# Side-chain requirements of a minibinder against a clostridial ASCH domain

The target, an ASCH domain-containing protein from Clostridium, presents a site where arginines and lysines lie among isoleucines and tyrosines. A binder must cover the nonpolar surface while compensating any charged or backbone groups that it takes out of water. All structures and outcomes described here are computed predictions, and none has been measured.

Target sequence: MLHEMKLRSEEFSSVKYNNKIMEVRLNDEKRRKINVGDKIIFYRLPELTESVLVKVKRIYKFLTFKELYDRFPSSYFGYGNLDIYQILNKIYSIYSPRQEKEKGVVAIMFQVEKYK

Starting binder sequence: QSKKELEYDSLYAMNNAIKLSAELAADSTEEAAEILREVRENGSKMSYEELESYRERAQDLYGGF

Folding the sequences together gives this model.
């Protein structure tokens, strides 16, 4: 199955240039439809003219973003040395703690198949 | 869920949707501009479920982590 997702320009660049192999989202209804072996096209925001095709290798679910980021090396997300509290502060400016509690969070591990 | 909690959740969802869509509309994303317009014009009349749907759409347009 093929899914479409949009990436912030910085995250898109991390996929291309910093070996990002894991995407982090709320485990919402759209993410729950994604299975191992499915493909995702990531489009670069805001122009949506660049894309990368990836294959879903693993899906990891957690109750909180903190547990998720504690579980994996920061390099999986395309970061060098990163302060986890800096990441969490940014995440909670976008997602609410209530959404996190009600939906949970997901890490999607992927392998790049094609750059466009 | 109490009426007070639902009203708080609705206000929070509405404010999130407005903030995110306003930031994204500055980058000329048409869907973000639509979300911003709709929630600003009609948000006080929307149910929590409708506001949550708009918030989730705006969050999806933010582009993840």
């Amino acid at each position: 199955m093929l899914h479409e997702m949009k990436l912030r320009s910085e995250e898109f660049s991390s996929v291309k240039y910093n070996n990002k192999i894991m995407e982090v989202r709320l485990n919402d209804e759209k993410r729950r439809k994604i299975n191992v072996g499915d493909k995702i096209i990531f489009y670069r925001l805001p122009e949506l003219t660049e894309s990368v095709l990836v294959k879903v290798k693993r899906i990891y679910k957690f109750l909180t973003f903190k547990e998720l980021y504690d579980r994996f090396p920061s390099s999986y997300f395309g970061y060098g040395n990163l302060d986890i509290y800096q990441i969490l502060n940014k995440i909670y400016s976008i997602y609410s703690p209530r959404q996190e509690k009600e939906k949970g969070v997901v890490a999607i591990m992927f392998q790049v198949e094609k750059y466009k | 869920q109490s009426k007070k909690e639902l009203e708080y959740d609705s206000l929070y969802a509405m404010n999130n949707a407005i903030k995110l869509s306003a930031e994204l509309a500055a980058d000329s994303t048409e869907e973000a501009a639509e979300i911003l317009r709709e929630v600003r014009e009609n948000g006080s009349k929307m149910s929590y479920e409708e506001l949550e749907s708009y918030r989730e759409r705006a969050q999806d347009l933010y582009g993840g982590f």

The binder has 65 residues and three helices. Each mutant is compared with the baseline, the best design up to that point.

## The rim around target Arg98 and Gln99

R55M replaces an arginine in binder helix 3 that rests against target Gln99. If it is introduced, binding is predicted to stay about the same, and the baseline is kept. Methionine only grazes Gln99, while binder Lys19 gains a hydrogen bond to the backbone of target Ser93. The arginine's packing may be minor, or its loss may be offset.

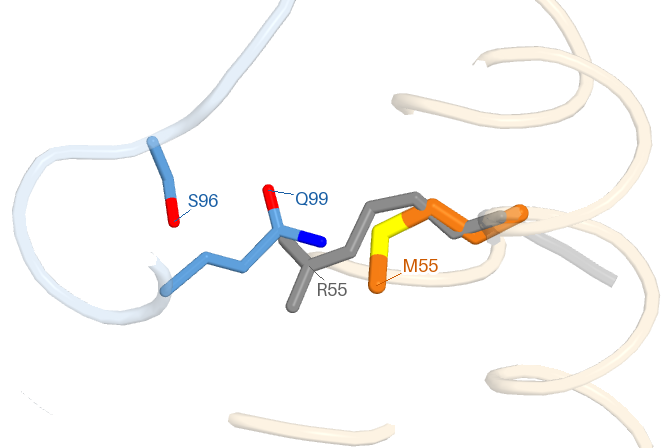
R55M is shown near target Ser96 and Gln99, with the old side chain in gray, the new one in orange and target residues in blue. Only one of the repeated predictions is pictured each time, with dashes for its possible hydrogen bonds; only those that persist from model to model count as bonds in the text.

Q1M changes the binder's N-terminal residue, which scarcely reaches target Arg98. Versus the baseline, the mutant is predicted to bind better, and Q1M is carried forward. Met1 lies against Arg98, plausibly covering the nonpolar part of its side chain. Hydrogen bonds also rearrange around binder residues 60 to 63, so the benefit may not be purely local.

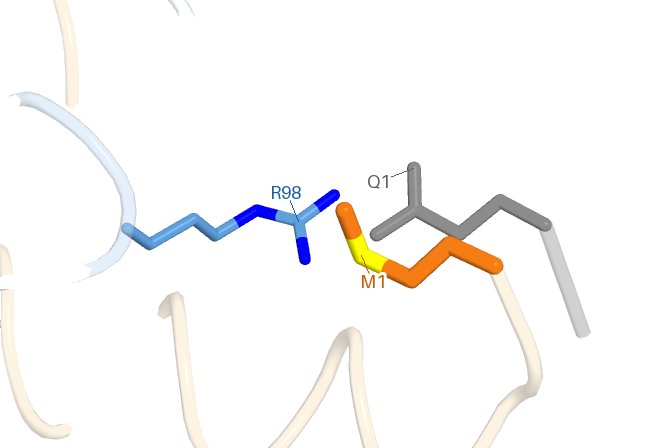
Q1M is shown beside target Arg98.

D9N removes the charge from a helix 1 aspartate that lies against target Arg98 and forms a salt bridge with it. The substitution compromises predicted affinity and is dropped. Asn9 keeps the packing without the bridge, and binder backbone hydrogen bonds to target Arg25 and Tyr95 disappear. The amide probably gives up an attraction without adding useful surface in return.

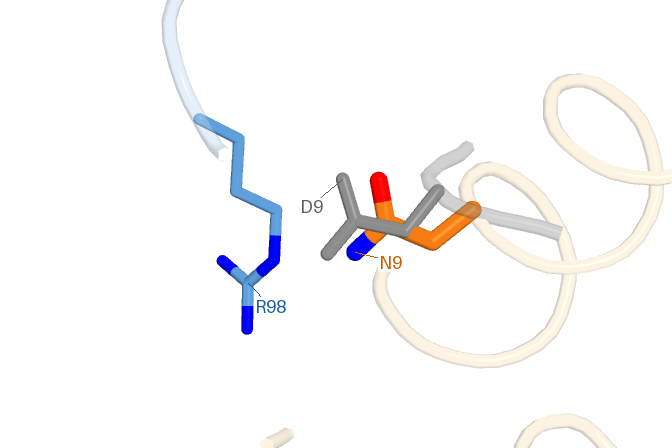
D9N is shown beside target Arg98.

## The target's Pro46 loop and the binder's tail

D27E lengthens a helix 1 aspartate that sits against target Pro46. It appears inconsequential for predicted binding and is not adopted. Glu27 makes no persistent target contact, which suggests that touching Pro46 from here contributes little.

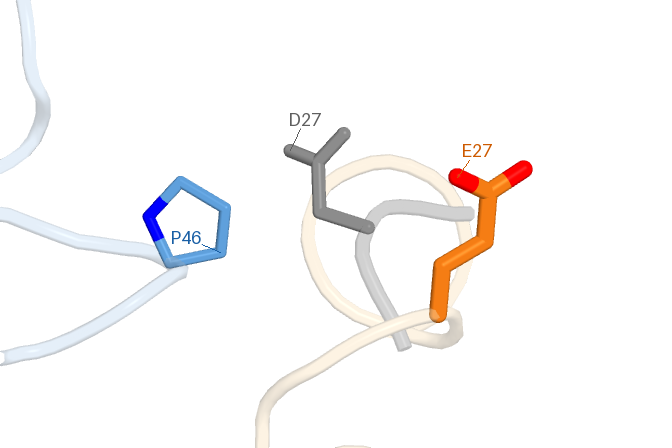
D27E is shown near target Pro46.

F65L alters the binder's C-terminal residue, which contacts target Arg8, Lys90, Ile91 and Ile94 while its backbone hydrogen-bonds to Lys20, Glu23 and Val24. Carrying F65L, the binder is improved in predicted binding and becomes the baseline. Leu65 retains the contacts with Lys90, Ile91, Lys20 and Val24, and the backbone of binder Gly64 takes over the bond to Glu23. The smaller aliphatic side chain may let the tail settle more comfortably.

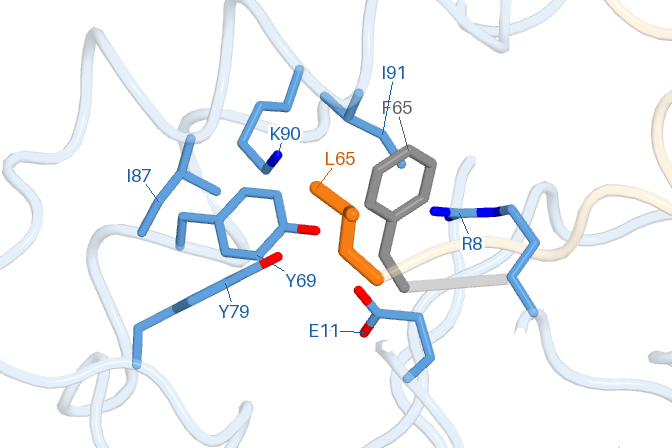
F65L is shown among target Arg8, Glu11, Tyr69, Tyr79, Ile87, Lys90 and Ile91.

## The flanks at target Lys6, Arg98 and Pro46

L61V shortens a helix 3 leucine that leans on target Lys6. With this substitution, the modelled association seems to deteriorate sharply, and Leu61 stays. The mutant has no reliably placed complex, so its contacts cannot be read. A β-branched valine could disturb the helix end or its packing in this particular sequence.

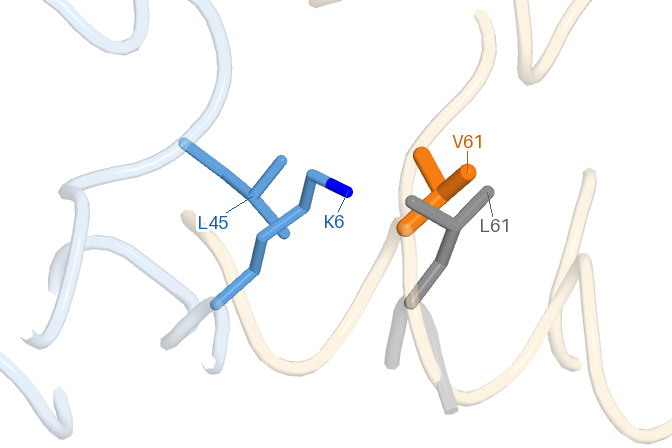
L61V is overlaid on the earlier design's pose, near target Lys6 and Leu45.

D9E adds a methylene to the helix 1 aspartate that pairs with target Arg98. If it is introduced, binding is expected to weaken greatly, so the baseline stands. No dependable binding geometry emerges. Since the charge is preserved, side-chain shape or reach probably matters here.

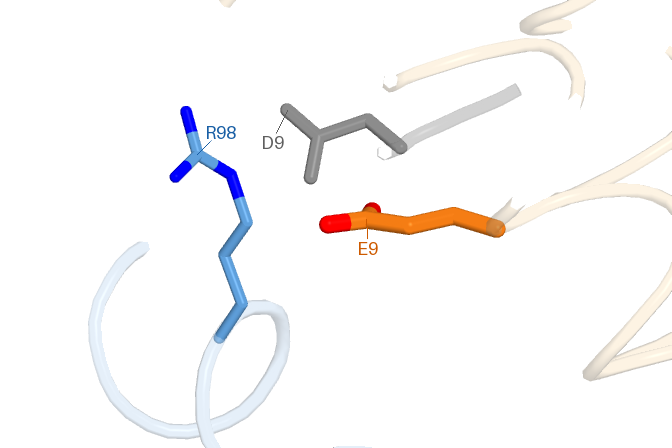
D9E is overlaid on the earlier design's pose, beside target Arg98.

S28G removes the side chain of a binder loop serine that only brushes target Pro46. Versus the baseline, the mutant is predicted to bind far better, and S28G joins Q1M/F65L. Gly28 touches Pro46 just as lightly, and binder Glu56 loses its salt bridge to target Lys103, so the contacts do not explain the gain. Glycine may allow a turn after helix 1 that is strained with serine.

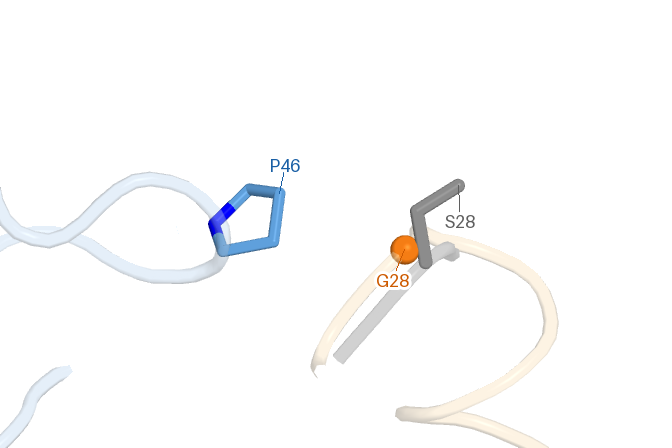
S28G is shown near target Pro46.

## The surfaces around target Arg8 and Leu45

L24Q puts an amide in place of a helix 1 leucine that lies along target Arg8. The substitution severely compromises computed affinity and is discarded. Gln24 makes only glancing contact with target Arg8 and Leu45, and binder Lys19 loses its bond to target Ser93. A nonpolar side chain here probably supports the interface or the binder's own helix packing.

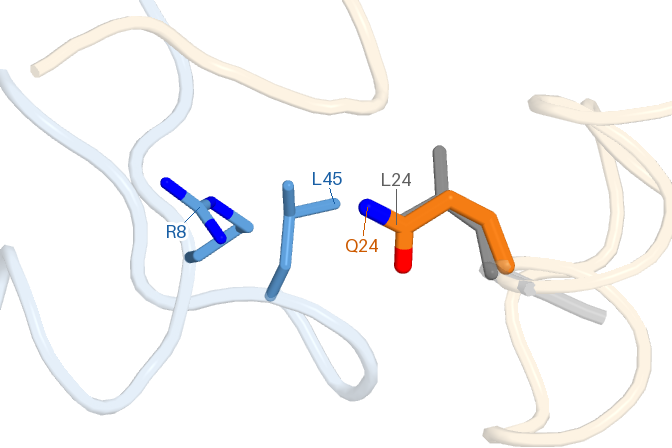
L24Q is shown with target Arg8 and Leu45.

L65F returns phenylalanine to the binder's C terminus, where leucine nestles against target Lys90 and Ile91. It appears detrimental to predicted binding, and Leu65 is retained. The ring adds contact with target Ile94 and new polar contacts form elsewhere, but binder Leu24 comes away from target Arg8. Both directions of this exchange favor leucine, suggesting that fit matters more than added contact.

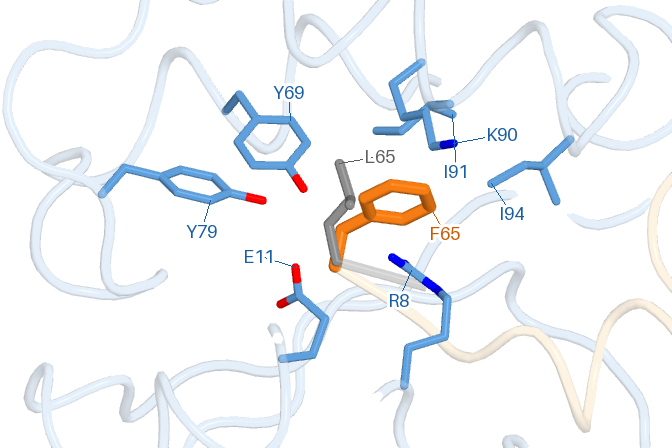
L65F is shown among target Arg8, Glu11, Tyr69, Tyr79, Lys90, Ile91 and Ile94.

D27M places a nonpolar side chain at the end of helix 1, where aspartate now hardly meets target Pro46. Carrying D27M, the binder is strongly impaired in predicted binding, and Asp27 stays. The binder cannot be positioned with confidence. Given the tolerance of glutamate, this position may need an acidic or well-hydrated residue.

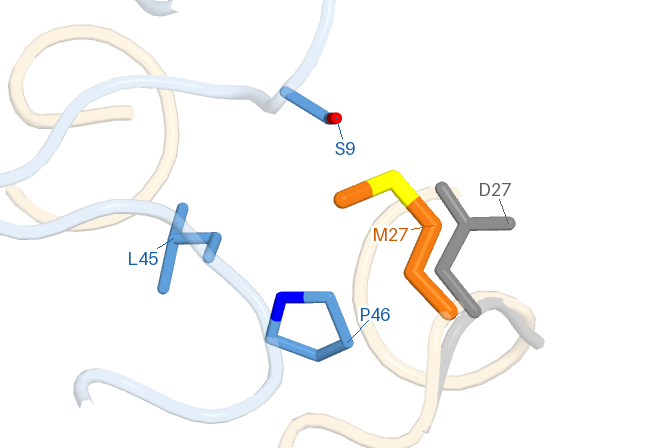
D27M is overlaid on the earlier design's pose, near target Ser9, Leu45 and Pro46.

L61V is now made in the Q1M/S28G/F65L baseline, where binder Leu61 still rests on target Lys6. With it, the modelled association seems to improve, and the substitution is kept. Val61 only skims target Lys6 and Leu45, and binder Leu24 loses its packing against target Arg8, but binder Glu31 and Glu56 form salt bridges with target Lys6 and Lys103, respectively. The shorter side chain may give Glu31 room to approach. Only S28G separates this mutant from the earlier L61V mutant, so the predicted effect of valine depends on that loop residue.

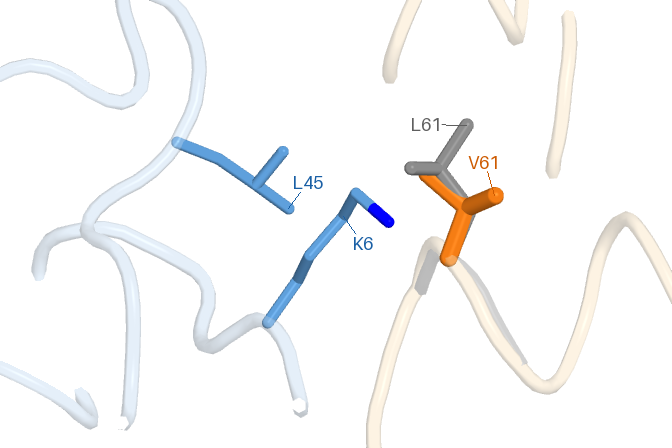
L61V is shown with target Lys6 and Leu45.

## The contact faces of binder helices 3 and 1

D60S replaces a helix 3 aspartate that forms salt bridges with target Arg25, Lys30 and Arg31. If it is introduced, binding is predicted to weaken drastically, and the mutant is set aside. No trustworthy complex is obtained. A short, neutral serine presumably cannot balance this cluster of positive charges.

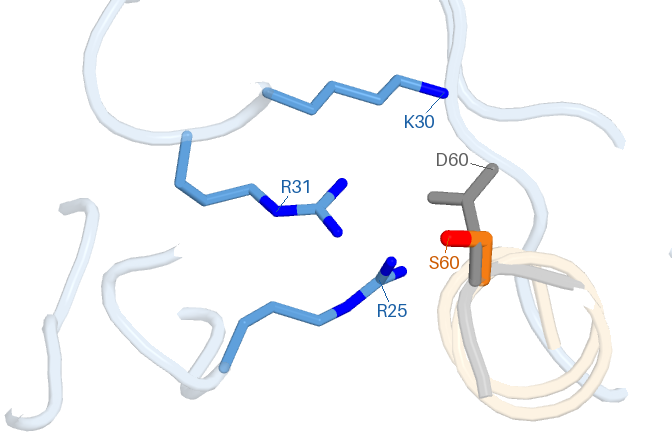
D60S is overlaid on the earlier design's pose, facing target Arg25, Lys30 and Arg31.

Y62N exchanges a helix 3 tyrosine that lies against target Arg8 and Ile94 and hydrogen-bonds to Arg8 through its backbone. Versus the baseline, the mutant is predicted to bind far worse, so Tyr62 remains. Asn62 keeps the backbone bond and adds a side-chain bond to Arg8, but the packing is gone, as is the bridge from binder Asp60 to target Arg25. The added hydrogen bond apparently cannot replace the ring's broad surface.

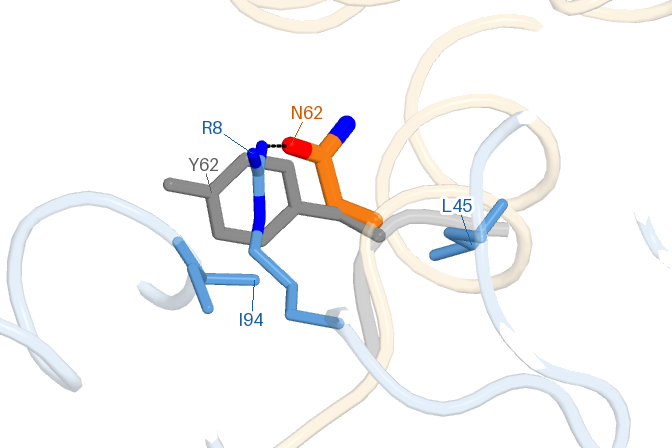
Y62N is shown with target Arg8, Leu45 and Ile94.

D9Y puts an aromatic ring in place of the helix 1 aspartate bridged to target Arg98. The substitution boosts predicted affinity and enters the baseline. Tyr9 lies against Arg98 with no salt bridge. A ring can cover an arginine's aliphatic stem or attract its guanidinium group, which may repay the lost charge in a way that asparagine cannot, although asparagine was tested in an earlier baseline.

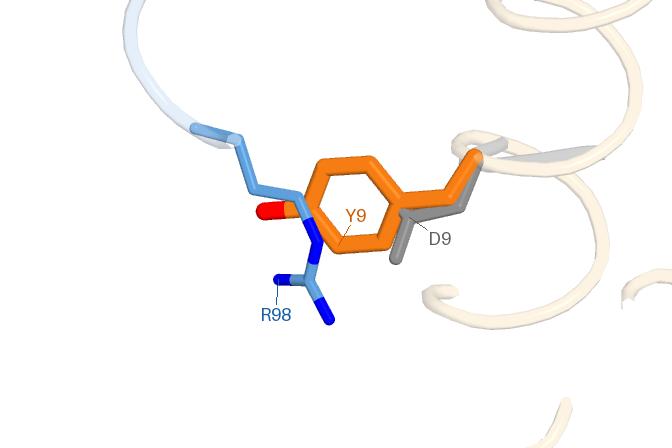
D9Y is shown beside target Arg98.

D27Y makes the same exchange at the end of helix 1, where aspartate has only marginal contact with target Pro46. It appears highly detrimental to predicted binding and is rejected. The binder's placement becomes uncertain, leaving no contacts to interpret. As with methionine, a larger, uncharged residue may unsettle the adjoining turn or weaken attraction to this basic site.

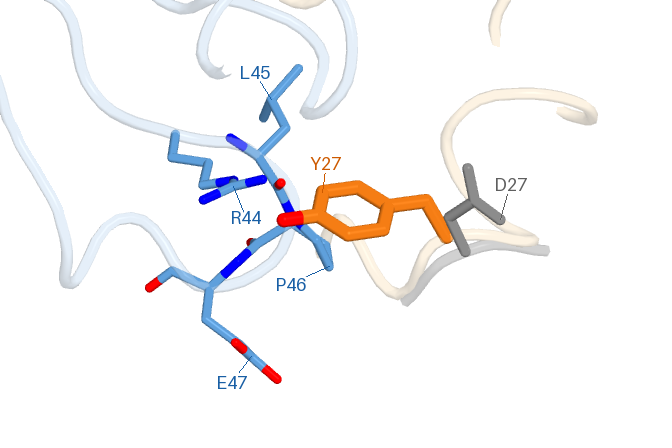
D27Y is overlaid on the earlier design's pose, near target Arg44, Leu45, Pro46 and Glu47.

Q59F replaces a helix 3 glutamine that touches target Tyr95 and hydrogen-bonds to target Gln99 and the Ile94 backbone. Carrying Q59F, the binder is greatly impaired in computed binding, and Gln59 is kept. No well-defined complex results. Phenylalanine cannot supply the amide's hydrogen bonds and may also be too bulky.

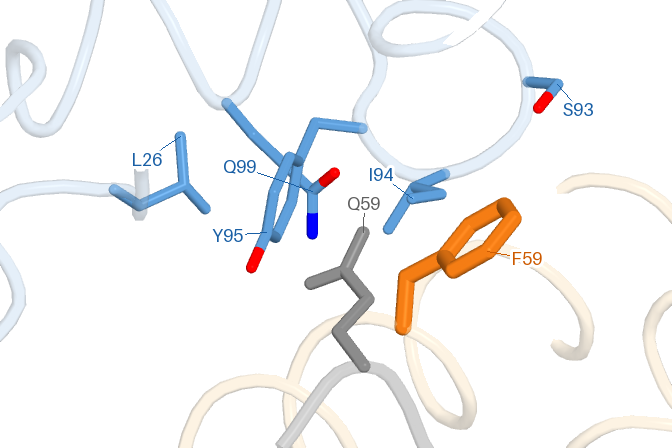
Q59F is shown with target Leu26, Ser93, Ile94, Tyr95 and Gln99.

## The whole interface

The best design carries Q1M/D9Y/S28G/L61V/F65L. It is predicted to bind far better than the starting design, and its interface is modelled with confidence.

Final binder sequence: MSKKELEYYSLYAMNNAIKLSAELAADGTEEAAEILREVRENGSKMSYEELESYRERAQDVYGGL

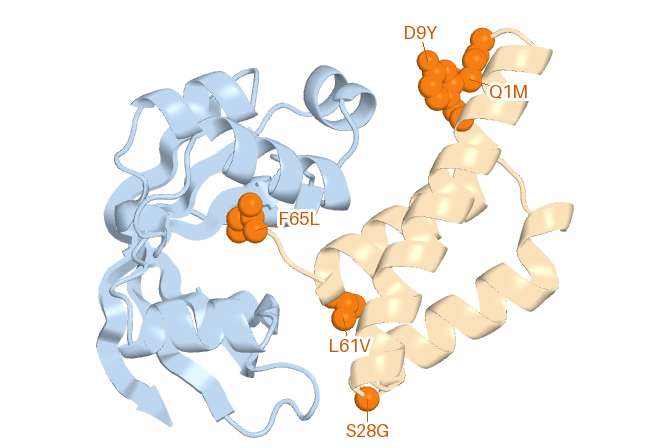
The final complex is shown with the target in pale blue, the binder in pale orange and the side chains that differ from the start as orange spheres.

The predictions favor an interface carried by binder helix 3 and the tail. They call for a hydrogen-bonding amide at position 59 beside target Ile94 and Gln99, a carboxylate at 60 facing target Lys30 and Arg31, and an aromatic ring at 62 against target Arg8 and Ile94. The backbone of binder residues 63 to 65 bonds to target Arg8, Lys20, Glu23 and Val24, and leucine suits the terminal position better than phenylalanine.

Around this center, the predictions favor binder Tyr9 against target Arg98, along with methionine at position 1, leucine at 24, an acidic residue at 27 and glycine at 28. Valine at 61 is favored only when that glycine is present. The changes to avoid are small neutral polar residues at 60 or 62, phenylalanine at 59, glutamine at 24, asparagine or glutamate at 9, and large uncharged side chains at 27.